Scientist: The target is the bacterial addiction module toxin RelE: MRIIARKHLTNFWRIHPDAEQPLKAWYDEVAHASWKRPQDIKNKYRNASFIAGNRVVFNIKGNSYRLVVVVAYSFGAVYVKFIGSHAAYDRIDACTVQLEEK

The starting minibinder is: SKKEGIKRMKKIKRAFIKILKAFLKKAKKARKKGLFKNKAIKKYFLSTLKGNNGIFIFNYDIVEKYLGDDDEIDLLLEEILDIMMEIEKNIN

Computed backbone of the complex, before any changes:
């Protein structure tokens, strides 16, 4: 899958160093994956949550961090929409959250 | 040399921006004409992203590693997502 964009993950783990290796592992897995349907994700990420708008919520480093993406199955892309602590995730709406443009 | 590699990647980046802009221009025109319900039009836009242009999208991680992120490309890719999600929503 094409991941858009890696910078959102690198910016996050510079602030949260314990997220670096888990996010790199996630990134490497997804970069080599060919997800055609949600079941392909479920095979590797049993605890991922599937929500409206082709959004998927991953647990990163157990329950420490939440990663929200949009999966474009039709052209093989994954768009990062949110990465944060579990507490920060509880304050956003995963169905609508967008990255800050700045 | 690394300097020649960086110059080559800058050319690829500029070509990628042109491809994304051309794709969006065509897609926005098709949306204005109400054409996203047409199966052949959907296939055209999907094949454009997956063909040789899909190779550019797939290889952009290498360019991003050497040149860093580009705000214009990120905005263009978000617009592509929005349009492609709209195309997919017309499935009822």
């Amino acid at each position: 899958m094409r991941i858009i964009a890696r910078k959102h993950l690198t910016n996050f783990w510079r602030i949260h160093p314990d997220a670096e290796q888990p996010l790199k592992a996630w990134y490497d897995e997804v970069a080599h994956a060919s997800w055609k349907r949600p079941q392909d994700i479920k095979n590797k990420y049993r605890n991922a949550s599937f929500i409206a708008g082709n959004r998927v919520v991953f647990n990163i480093k157990g329950n420490s961090y939440r990663l929200v993406v949009v999966v474009a199955y039709s052209f093989g892309a994954v768009y990062v929409k949110f990465i944060g602590s579990h507490a920060a995730y509880d304050r956003i709406d995963a169905c609508t959250v967008q990255l800050e443009e700045k | 040399s690394k300097k020649e590699g960086i110059k080559r990647m800058k050319k690829i980046k500029r070509a990628f921006i042109k491809i994304l802009k051309a794709f969006l221009k065509k897609a926005k025109k098709a949306r204005k004409k109400g054409l996203f319900k047409n199966k052949a039009i959907k296939k055209y836009f999907l094949s454009t992203l997956k063909g040789n242009n899909g190779i550019f999208i797939f290889n952009y991680d290498i360019v991003e590693k050497y040149l860093g992120d580009d705000d214009e490309i990120d905005l263009l890719l978000e617009e592509i997502l929005d349009i492609m999600m709209e195309i997919e929503k017309n499935i009822n």

All structures and outcomes here come from prediction, not measurement.

What happens with binder mutations D61E/E64V/D71E/L81I?

Colleague: They are expected to reduce affinity. In the parent, the best design so far, Asp61 and Asp71 form salt bridges with target Arg2 and Lys7, while Leu81 on helix 3 rests against target Val70 and Tyr79. Glu64 has no steady contact. Although three changes are conservative, the mutant cannot be placed reliably, and the cause is unclear.

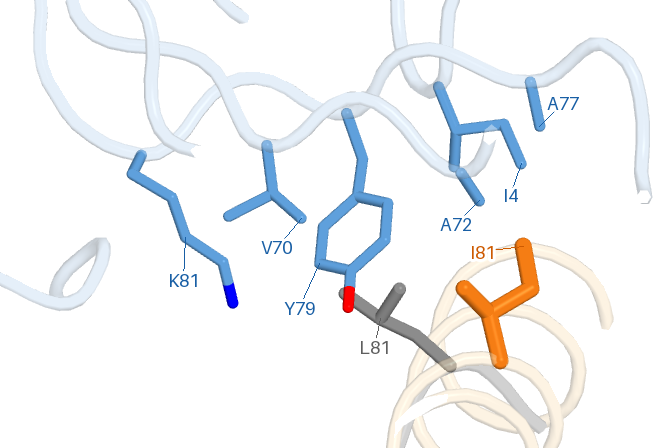
L81I near target Val70 and Tyr79, with the old side chain gray, the new one orange and target residues blue. These views use one predicted model apiece and draw its polar contacts as dashes; the text counts only contacts that most of the models share.

Scientist: What about L49I, on helix 2?

Colleague: The prediction is about level, so the parent stays. Both leucine and isoleucine lie against target Phe75. As the pose shifts, binder Leu46 and Leu81 also reach that ring, but binder Leu77 loses a backbone hydrogen bond to target Tyr79. These changes may offset one another.

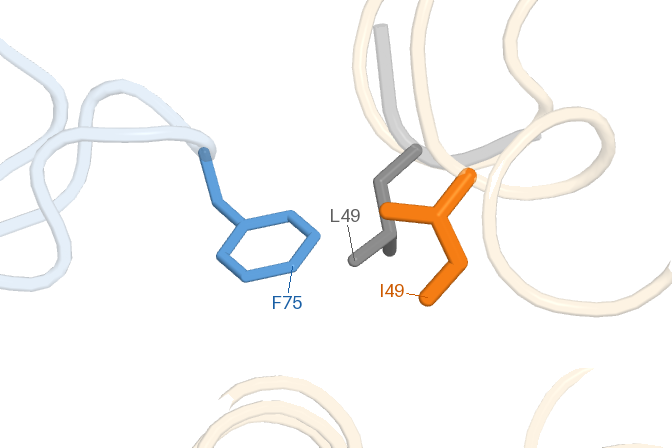
L49I beside target Phe75.

Scientist: How does L49A/E78S/I80L/M84L fare?

Colleague: Predicted affinity hardly changes, and the set is not kept. Around target Phe75, the binder's smaller Ala49 only grazes the ring, Leu80 loses steady contact, and Leu84 preserves methionine's packing. Binder Ser78 still meets target Tyr79 but lacks glutamate's salt bridge to target Lys81. New contacts in a shifted pose, including binder Asp74 against target Ile4, may compensate.

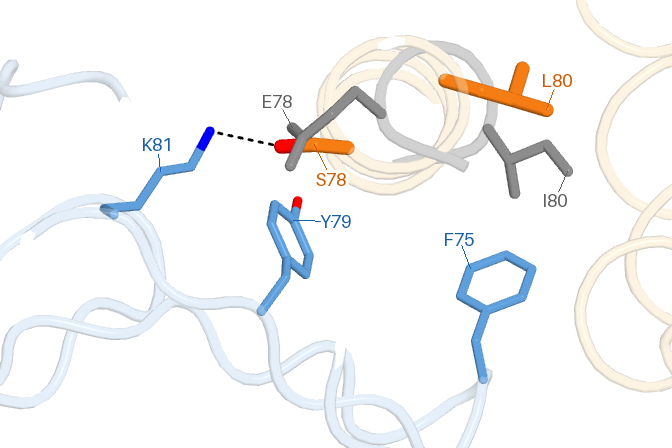
E78S/I80L with target Phe75, Tyr79 and Lys81.

Scientist: And N52F/L77F?

Colleague: It is expected neither to help nor to hurt, so the parent stands. Binder Phe77 keeps leucine's contacts and spreads onto target Arg2, Phe75 and Tyr79. Binder position 52 goes from no steady contact to brushing target Phe75. The larger rings touch more of RelE without a predicted benefit.

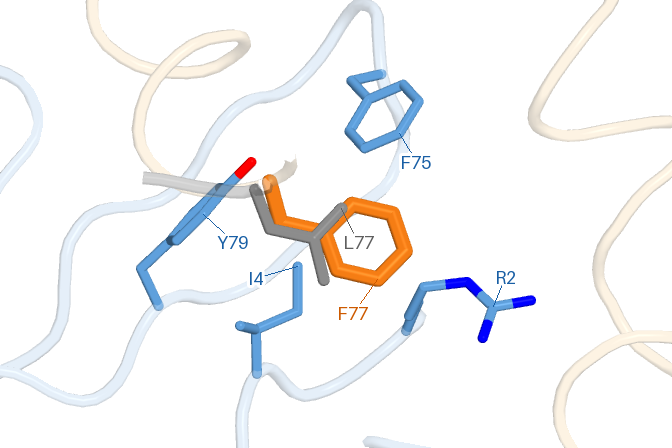
L77F among target Arg2, Ile4, Phe75 and Tyr79.

Scientist: What does the round with K50R/D69N/E78K/L81D give?

Colleague: It comes out behind in the prediction, with no dependable pose. The parent's Lys50 contacts target Ser74 and Phe75, and its loop residue Asp69 meets target Lys7. E78K reverses a charge paired with target Lys81, while L81D puts a carboxylate where leucine makes hydrophobic contact. Either could plausibly hurt, but neither is isolated.

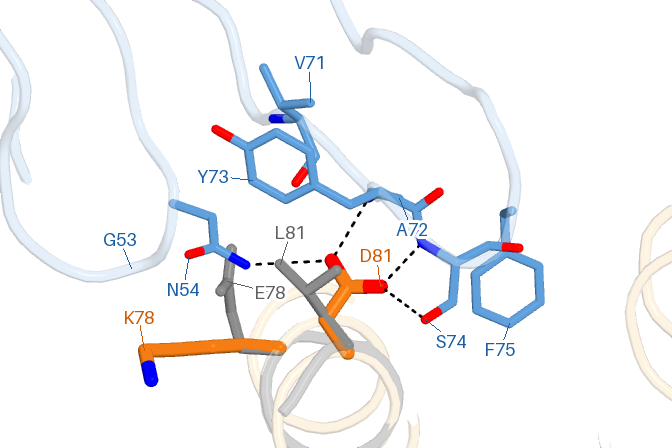
L81D/E78K with target Asn54, Ala72 and Phe75, the old binder overlaid on the new pose.

Scientist: How about F58M/D61P/L81Y/E88L?

Colleague: That is expected to hurt, and the binder's placement becomes uncertain. The parent's Phe58 only skims target Arg2, but Asp61 forms a salt bridge with it, and Glu88 hydrogen-bonds to target Ser74. Proline and leucine side chains cannot replace those bonds. Proline may also disturb helix 2, and binder Tyr81 may crowd leucine's site.

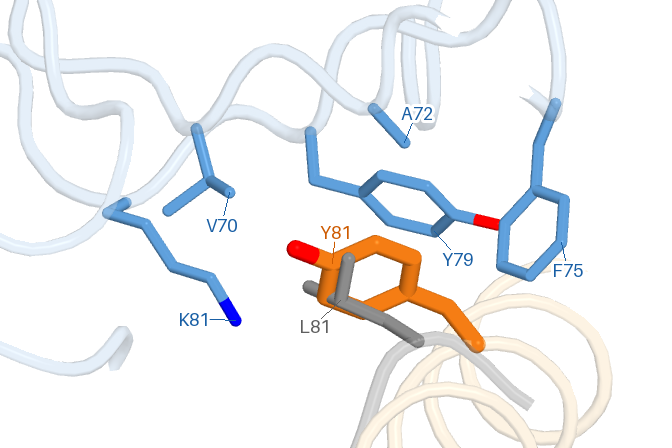
L81Y near target Val70, Phe75 and Tyr79.

Scientist: And I57E/L75K/L81W/E88L?

Colleague: Predicted affinity falls, with no trustworthy pose. In the parent, Ile57 has no steady partner and Leu75 scarcely reaches target Glu101. Tryptophan may be too bulky for the spot against target Val70 and Tyr79, and E88L again removes a hydrogen-bonding group, but their effects cannot be separated.

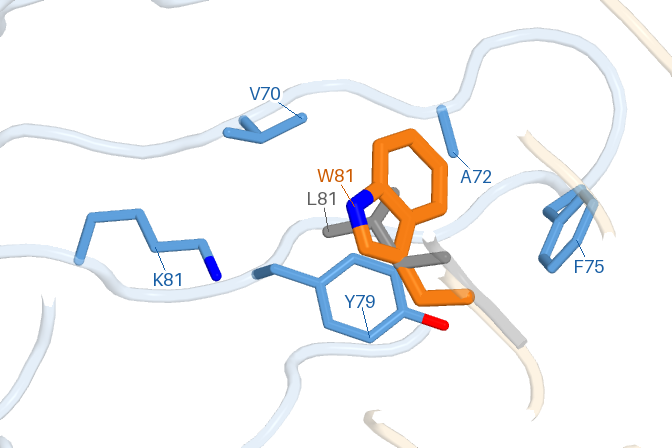
L81W near target Val70, Phe75 and Tyr79.

Scientist: Where does L46Q/E64I/L81I/M85N land?

Colleague: Behind the parent in the prediction, without a settled pose. Binder Leu46 and Glu64 have little contact to lose, whereas Met85 lies against target Asn54. Changing it together with Leu81, one helical turn away, may disrupt the packing face of helix 3.

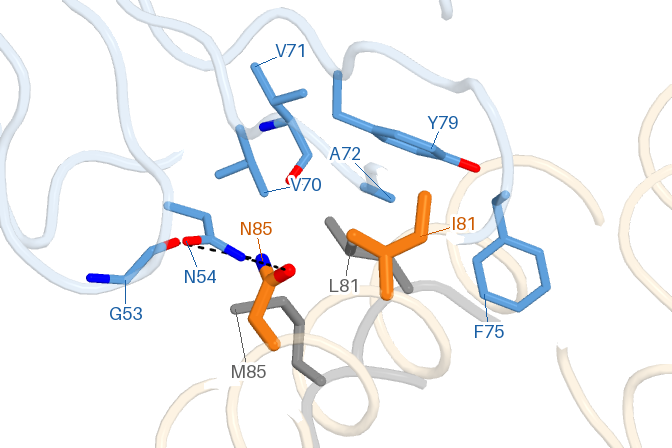
L81I/M85N with target Asn54, Val70 and Tyr79.

Scientist: What about E64P/L81I?

Colleague: The pair is expected to reduce affinity, and no reliable complex emerges. Binder Glu64 has no lasting contact, but proline could distort its helix. Isoleucine branches nearer the backbone than leucine and may fit target Val70 and Tyr79 less well.

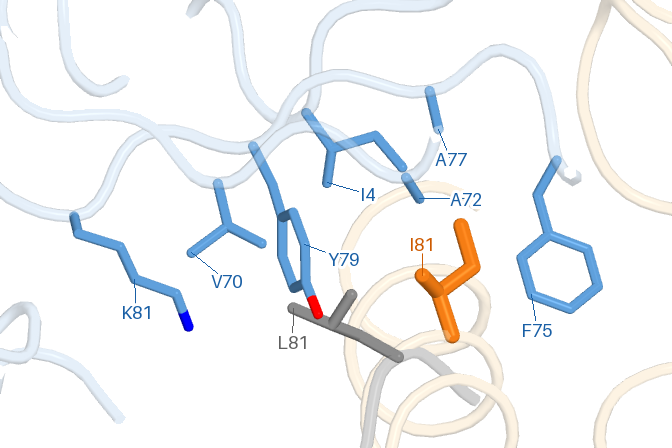
L81I near target Ile4, Val70 and Tyr79.

Scientist: And D74Y/E78V/M84W/M85S, all on helix 3?

Colleague: This round comes out behind in the prediction, so the starting design remains the parent. Its Asp74 and Glu78 form salt bridges with target Lys7 and Lys81, which uncharged replacements cannot make. The methionines against target Phe75 and Asn54 also become one much larger and one much smaller residue. Charge and fit may both suffer, though the pose is too uncertain to tell.

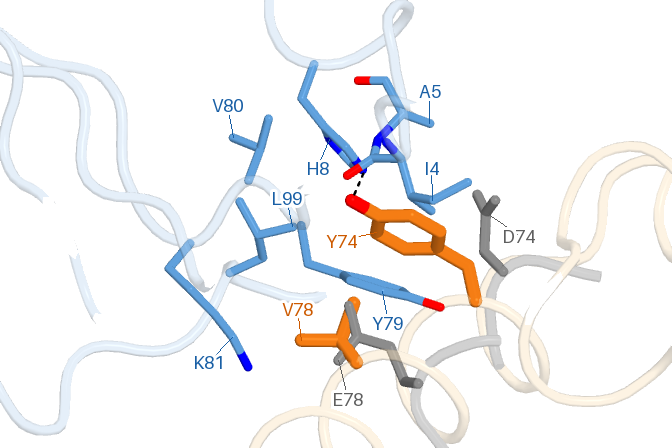
D74Y/E78V with target Ile4, Tyr79 and Lys81.

Scientist: What does L46K do?

Colleague: It is expected to enhance affinity and becomes the parent. Leu46 on binder helix 2 only brushes target Ser74, whereas lysine lies against both Ser74 and Phe75. Its long, flexible chain may supply the reach. The pose also shifts, bringing binder Phe56 and Tyr60 onto target Ile4, and binder Met84 onto target Ala72.

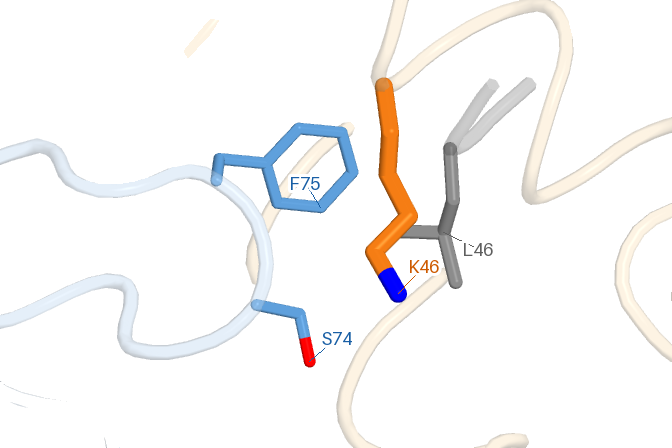
L46K beside target Ser74 and Phe75.

Scientist: How does K50Y fare, one turn along that helix?

Colleague: It is expected to reduce affinity sharply. The parent's Lys50 rests on target Phe75, close to the like charge of target Lys36. Tyrosine removes that possible repulsion, yet the binder no longer finds a credible position. A rigid, bulky ring may not fit where the flexible lysine does.

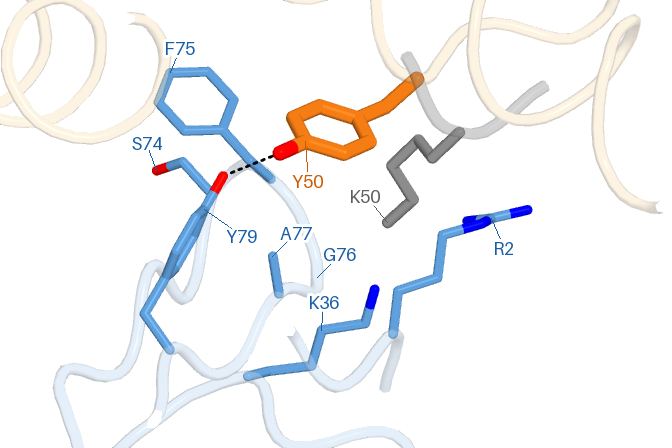
K50Y near target Lys36, Ser74 and Phe75.

Scientist: What about K46H/E78L?

Colleague: The pair falls far behind in the prediction, with the pose unresolved. Histidine may not reproduce binder Lys46's packing against target Ser74 and Phe75, and leucine cannot keep binder Glu78's salt bridge to target Lys81. The earlier set containing E78S loses that bridge and stays level, so its loss may not be the whole explanation.

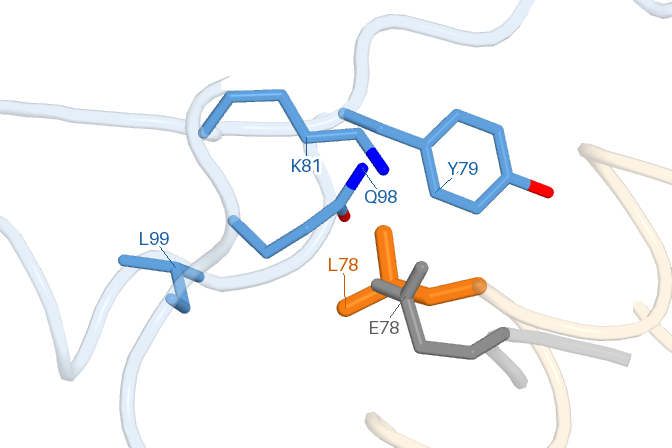
E78L near target Tyr79 and Lys81.

Scientist: And I87R?

Colleague: That is expected to hurt badly. In this parent, Ile87 near the end of helix 3 lies against target Phe75. Arginine brings a long, charged side chain to that hydrophobic contact, and no dependable pose remains. It may disturb the packing around the ring or the binder's own fold.

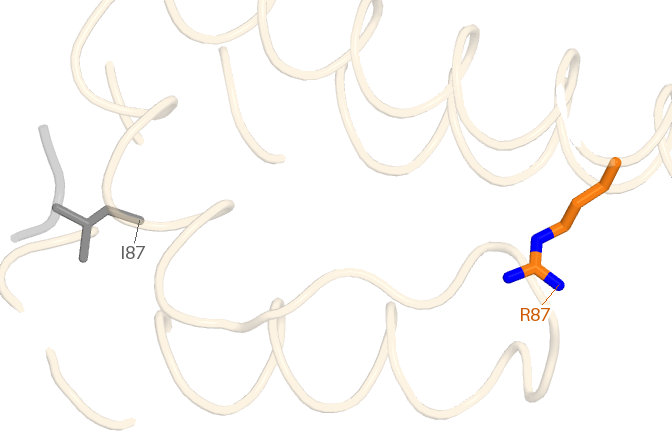
I87R with the old binder overlaid on the new pose and no target residue near enough to draw.

Scientist: What does L81V do?

Colleague: Predicted affinity drops steeply. Binder Leu81 sits against target Tyr79, while the valine mutant cannot be placed with confidence. Valine is also hydrophobic, but shorter and branched nearer the backbone, so reach and shape appear to matter. This single mutation suggests that replacing Leu81 contributes to the earlier combined losses too.

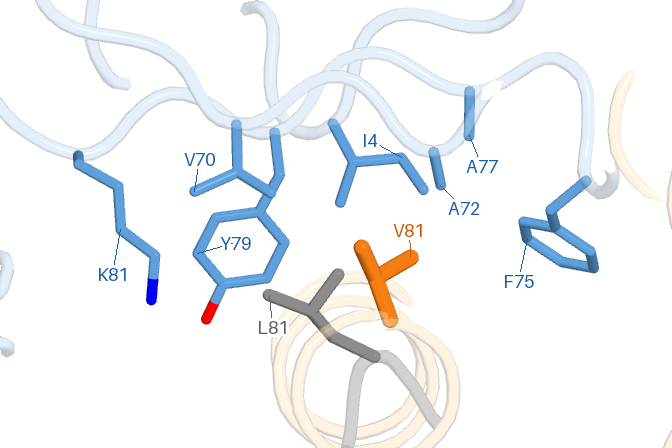
L81V near target Val70, Ala77 and Tyr79.

Scientist: How about N53S/E78Q?

Colleague: It comes out ahead in the prediction, and both mutations join L46K in the parent. Binder position 53 has no steady contact before or after. Gln78 trades glutamate's salt bridge to target Lys81 for a hydrogen bond and leaves target Tyr79. Elsewhere, binder Glu64 gains a salt bridge to target Lys7 and the backbone of binder Phe58 hydrogen-bonds to target Arg2, although binder Tyr60 leaves target Ile4. The new bonds may explain the gain, but neither mutation can be credited alone.

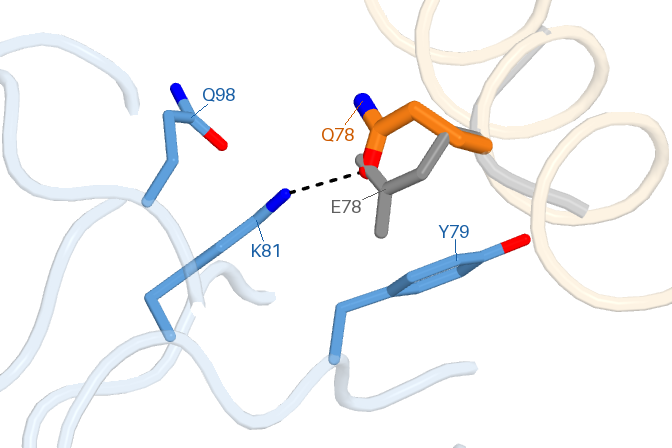
E78Q near target Tyr79, Lys81 and Gln98.

Scientist: What happens with L75K?

Colleague: It is expected to reduce affinity. The parent's Leu75 on helix 3 has no lasting partner, and lysine gains a salt bridge to target Glu101. However, the pose shifts: binder Lys46 leaves target Ser74 and Phe75, and binder Phe56 leaves target Arg2. The bridge and new packing, including binder Ser53 on target Phe75, apparently do not repay the cost of that rearrangement.

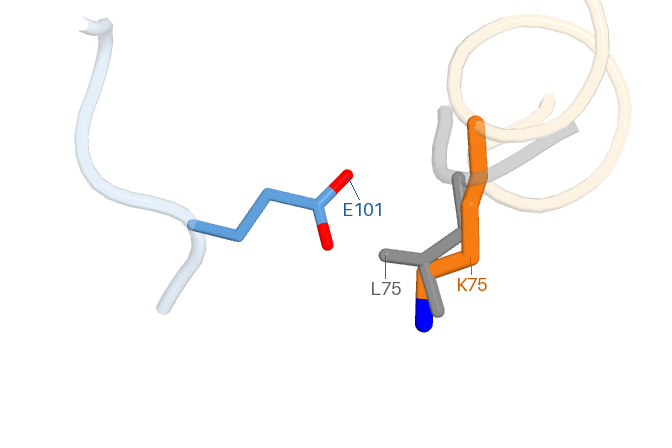
L75K beside target Glu101.

Scientist: And G5S/T48Q?

Colleague: The prediction puts it behind, so the parent stays. Neither binder position, on helices 1 and 2 respectively, holds a target contact before or after. Target Lys7 gains a salt bridge from binder Asp71 and loses one from binder Glu64, while binder Lys46 leaves target Ser74. These indirect changes do not clearly explain the loss.

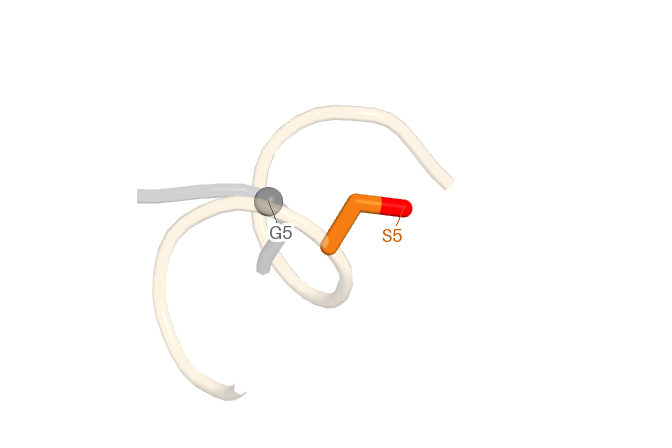
G5S, with no target residue near enough to draw.

Scientist: Where does G5S/N52F/I57E/L75K land?

Colleague: It is expected to enhance affinity greatly and becomes the parent. Where binder Ile57 has no steady contact, Glu57 lies along target Arg2 and forms a salt bridge with it. Binder Lys75 again pairs with target Glu101, while binder positions 5 and 52 remain without steady partners. In the shifted pose, binder Tyr60 hydrogen-bonds to the backbone of target Ile3, and binder Ser53 meets target Phe75 as binder Lys46 leaves it.

The new charge pair at target Arg2 is a plausible contributor, but I57E is never isolated. Context seems important: L75K alone is predicted to hurt, as is the earlier set combining I57E/L75K with L81W/E88L.

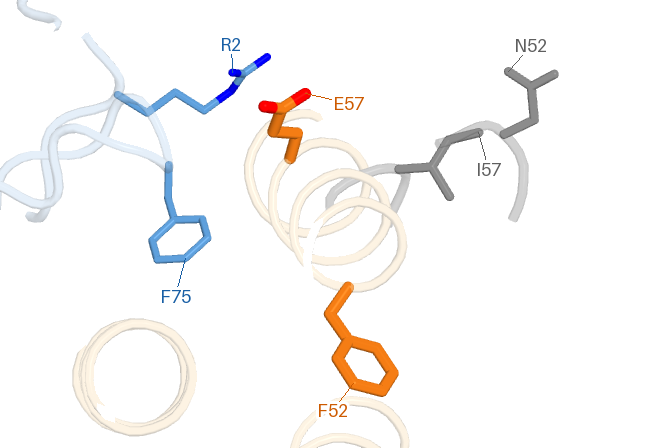
I57E/N52F with target Arg2 and Phe75, the old binder overlaid on the new pose.

Scientist: Which design is best overall?

Colleague: That one, carrying G5S/L46K/N52F/N53S/I57E/L75K/E78Q. It comes out far ahead of the start in the prediction, with a confidently modelled interface. Its sequence is: SKKESIKRMKKIKRAFIKILKAFLKKAKKARKKGLFKNKAIKKYFKSTLKGFSGIFEFNYDIVEKYLGDDDEIDKLLQEILDIMMEIEKNIN

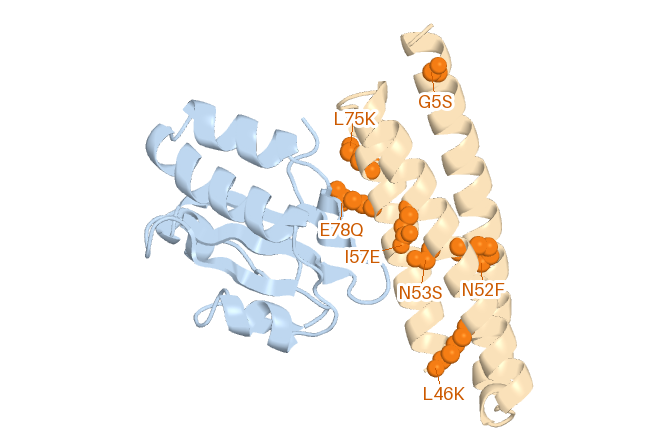
The final complex, with the target pale blue, the binder pale orange and side chains that differ from the start as orange spheres.

Scientist: So what does RelE want from a binder?

Colleague: The predictions favor two helices with closely fitted hydrophobic side chains. Binder Leu81 meets target Ala77 and Tyr79, with binder Met85 covering target Val70 and Ala72. Binder Leu49, Ser53 and Met84 surround target Phe75, and the binder's aromatic Phe56 and Tyr60 cover target Ile4.

Around that patch they favor complementary charges: binder Glu57 and Asp61 for target Arg2, binder Asp71 and Asp74 for target Lys7, and, in the final combination, binder Lys75 for target Glu101. Binder Asp82 and Glu88 add hydrogen bonds to target Tyr79 and Ser74, while binder position 78 accepts a neutral glutamine.

They argue against replacing binder Leu81, putting tyrosine at 50 or arginine at 87 and, less certainly, placing proline in helix 2. Extra contacts alone do not ensure a predicted gain, so each is best judged alongside what happens to the rest of the interface.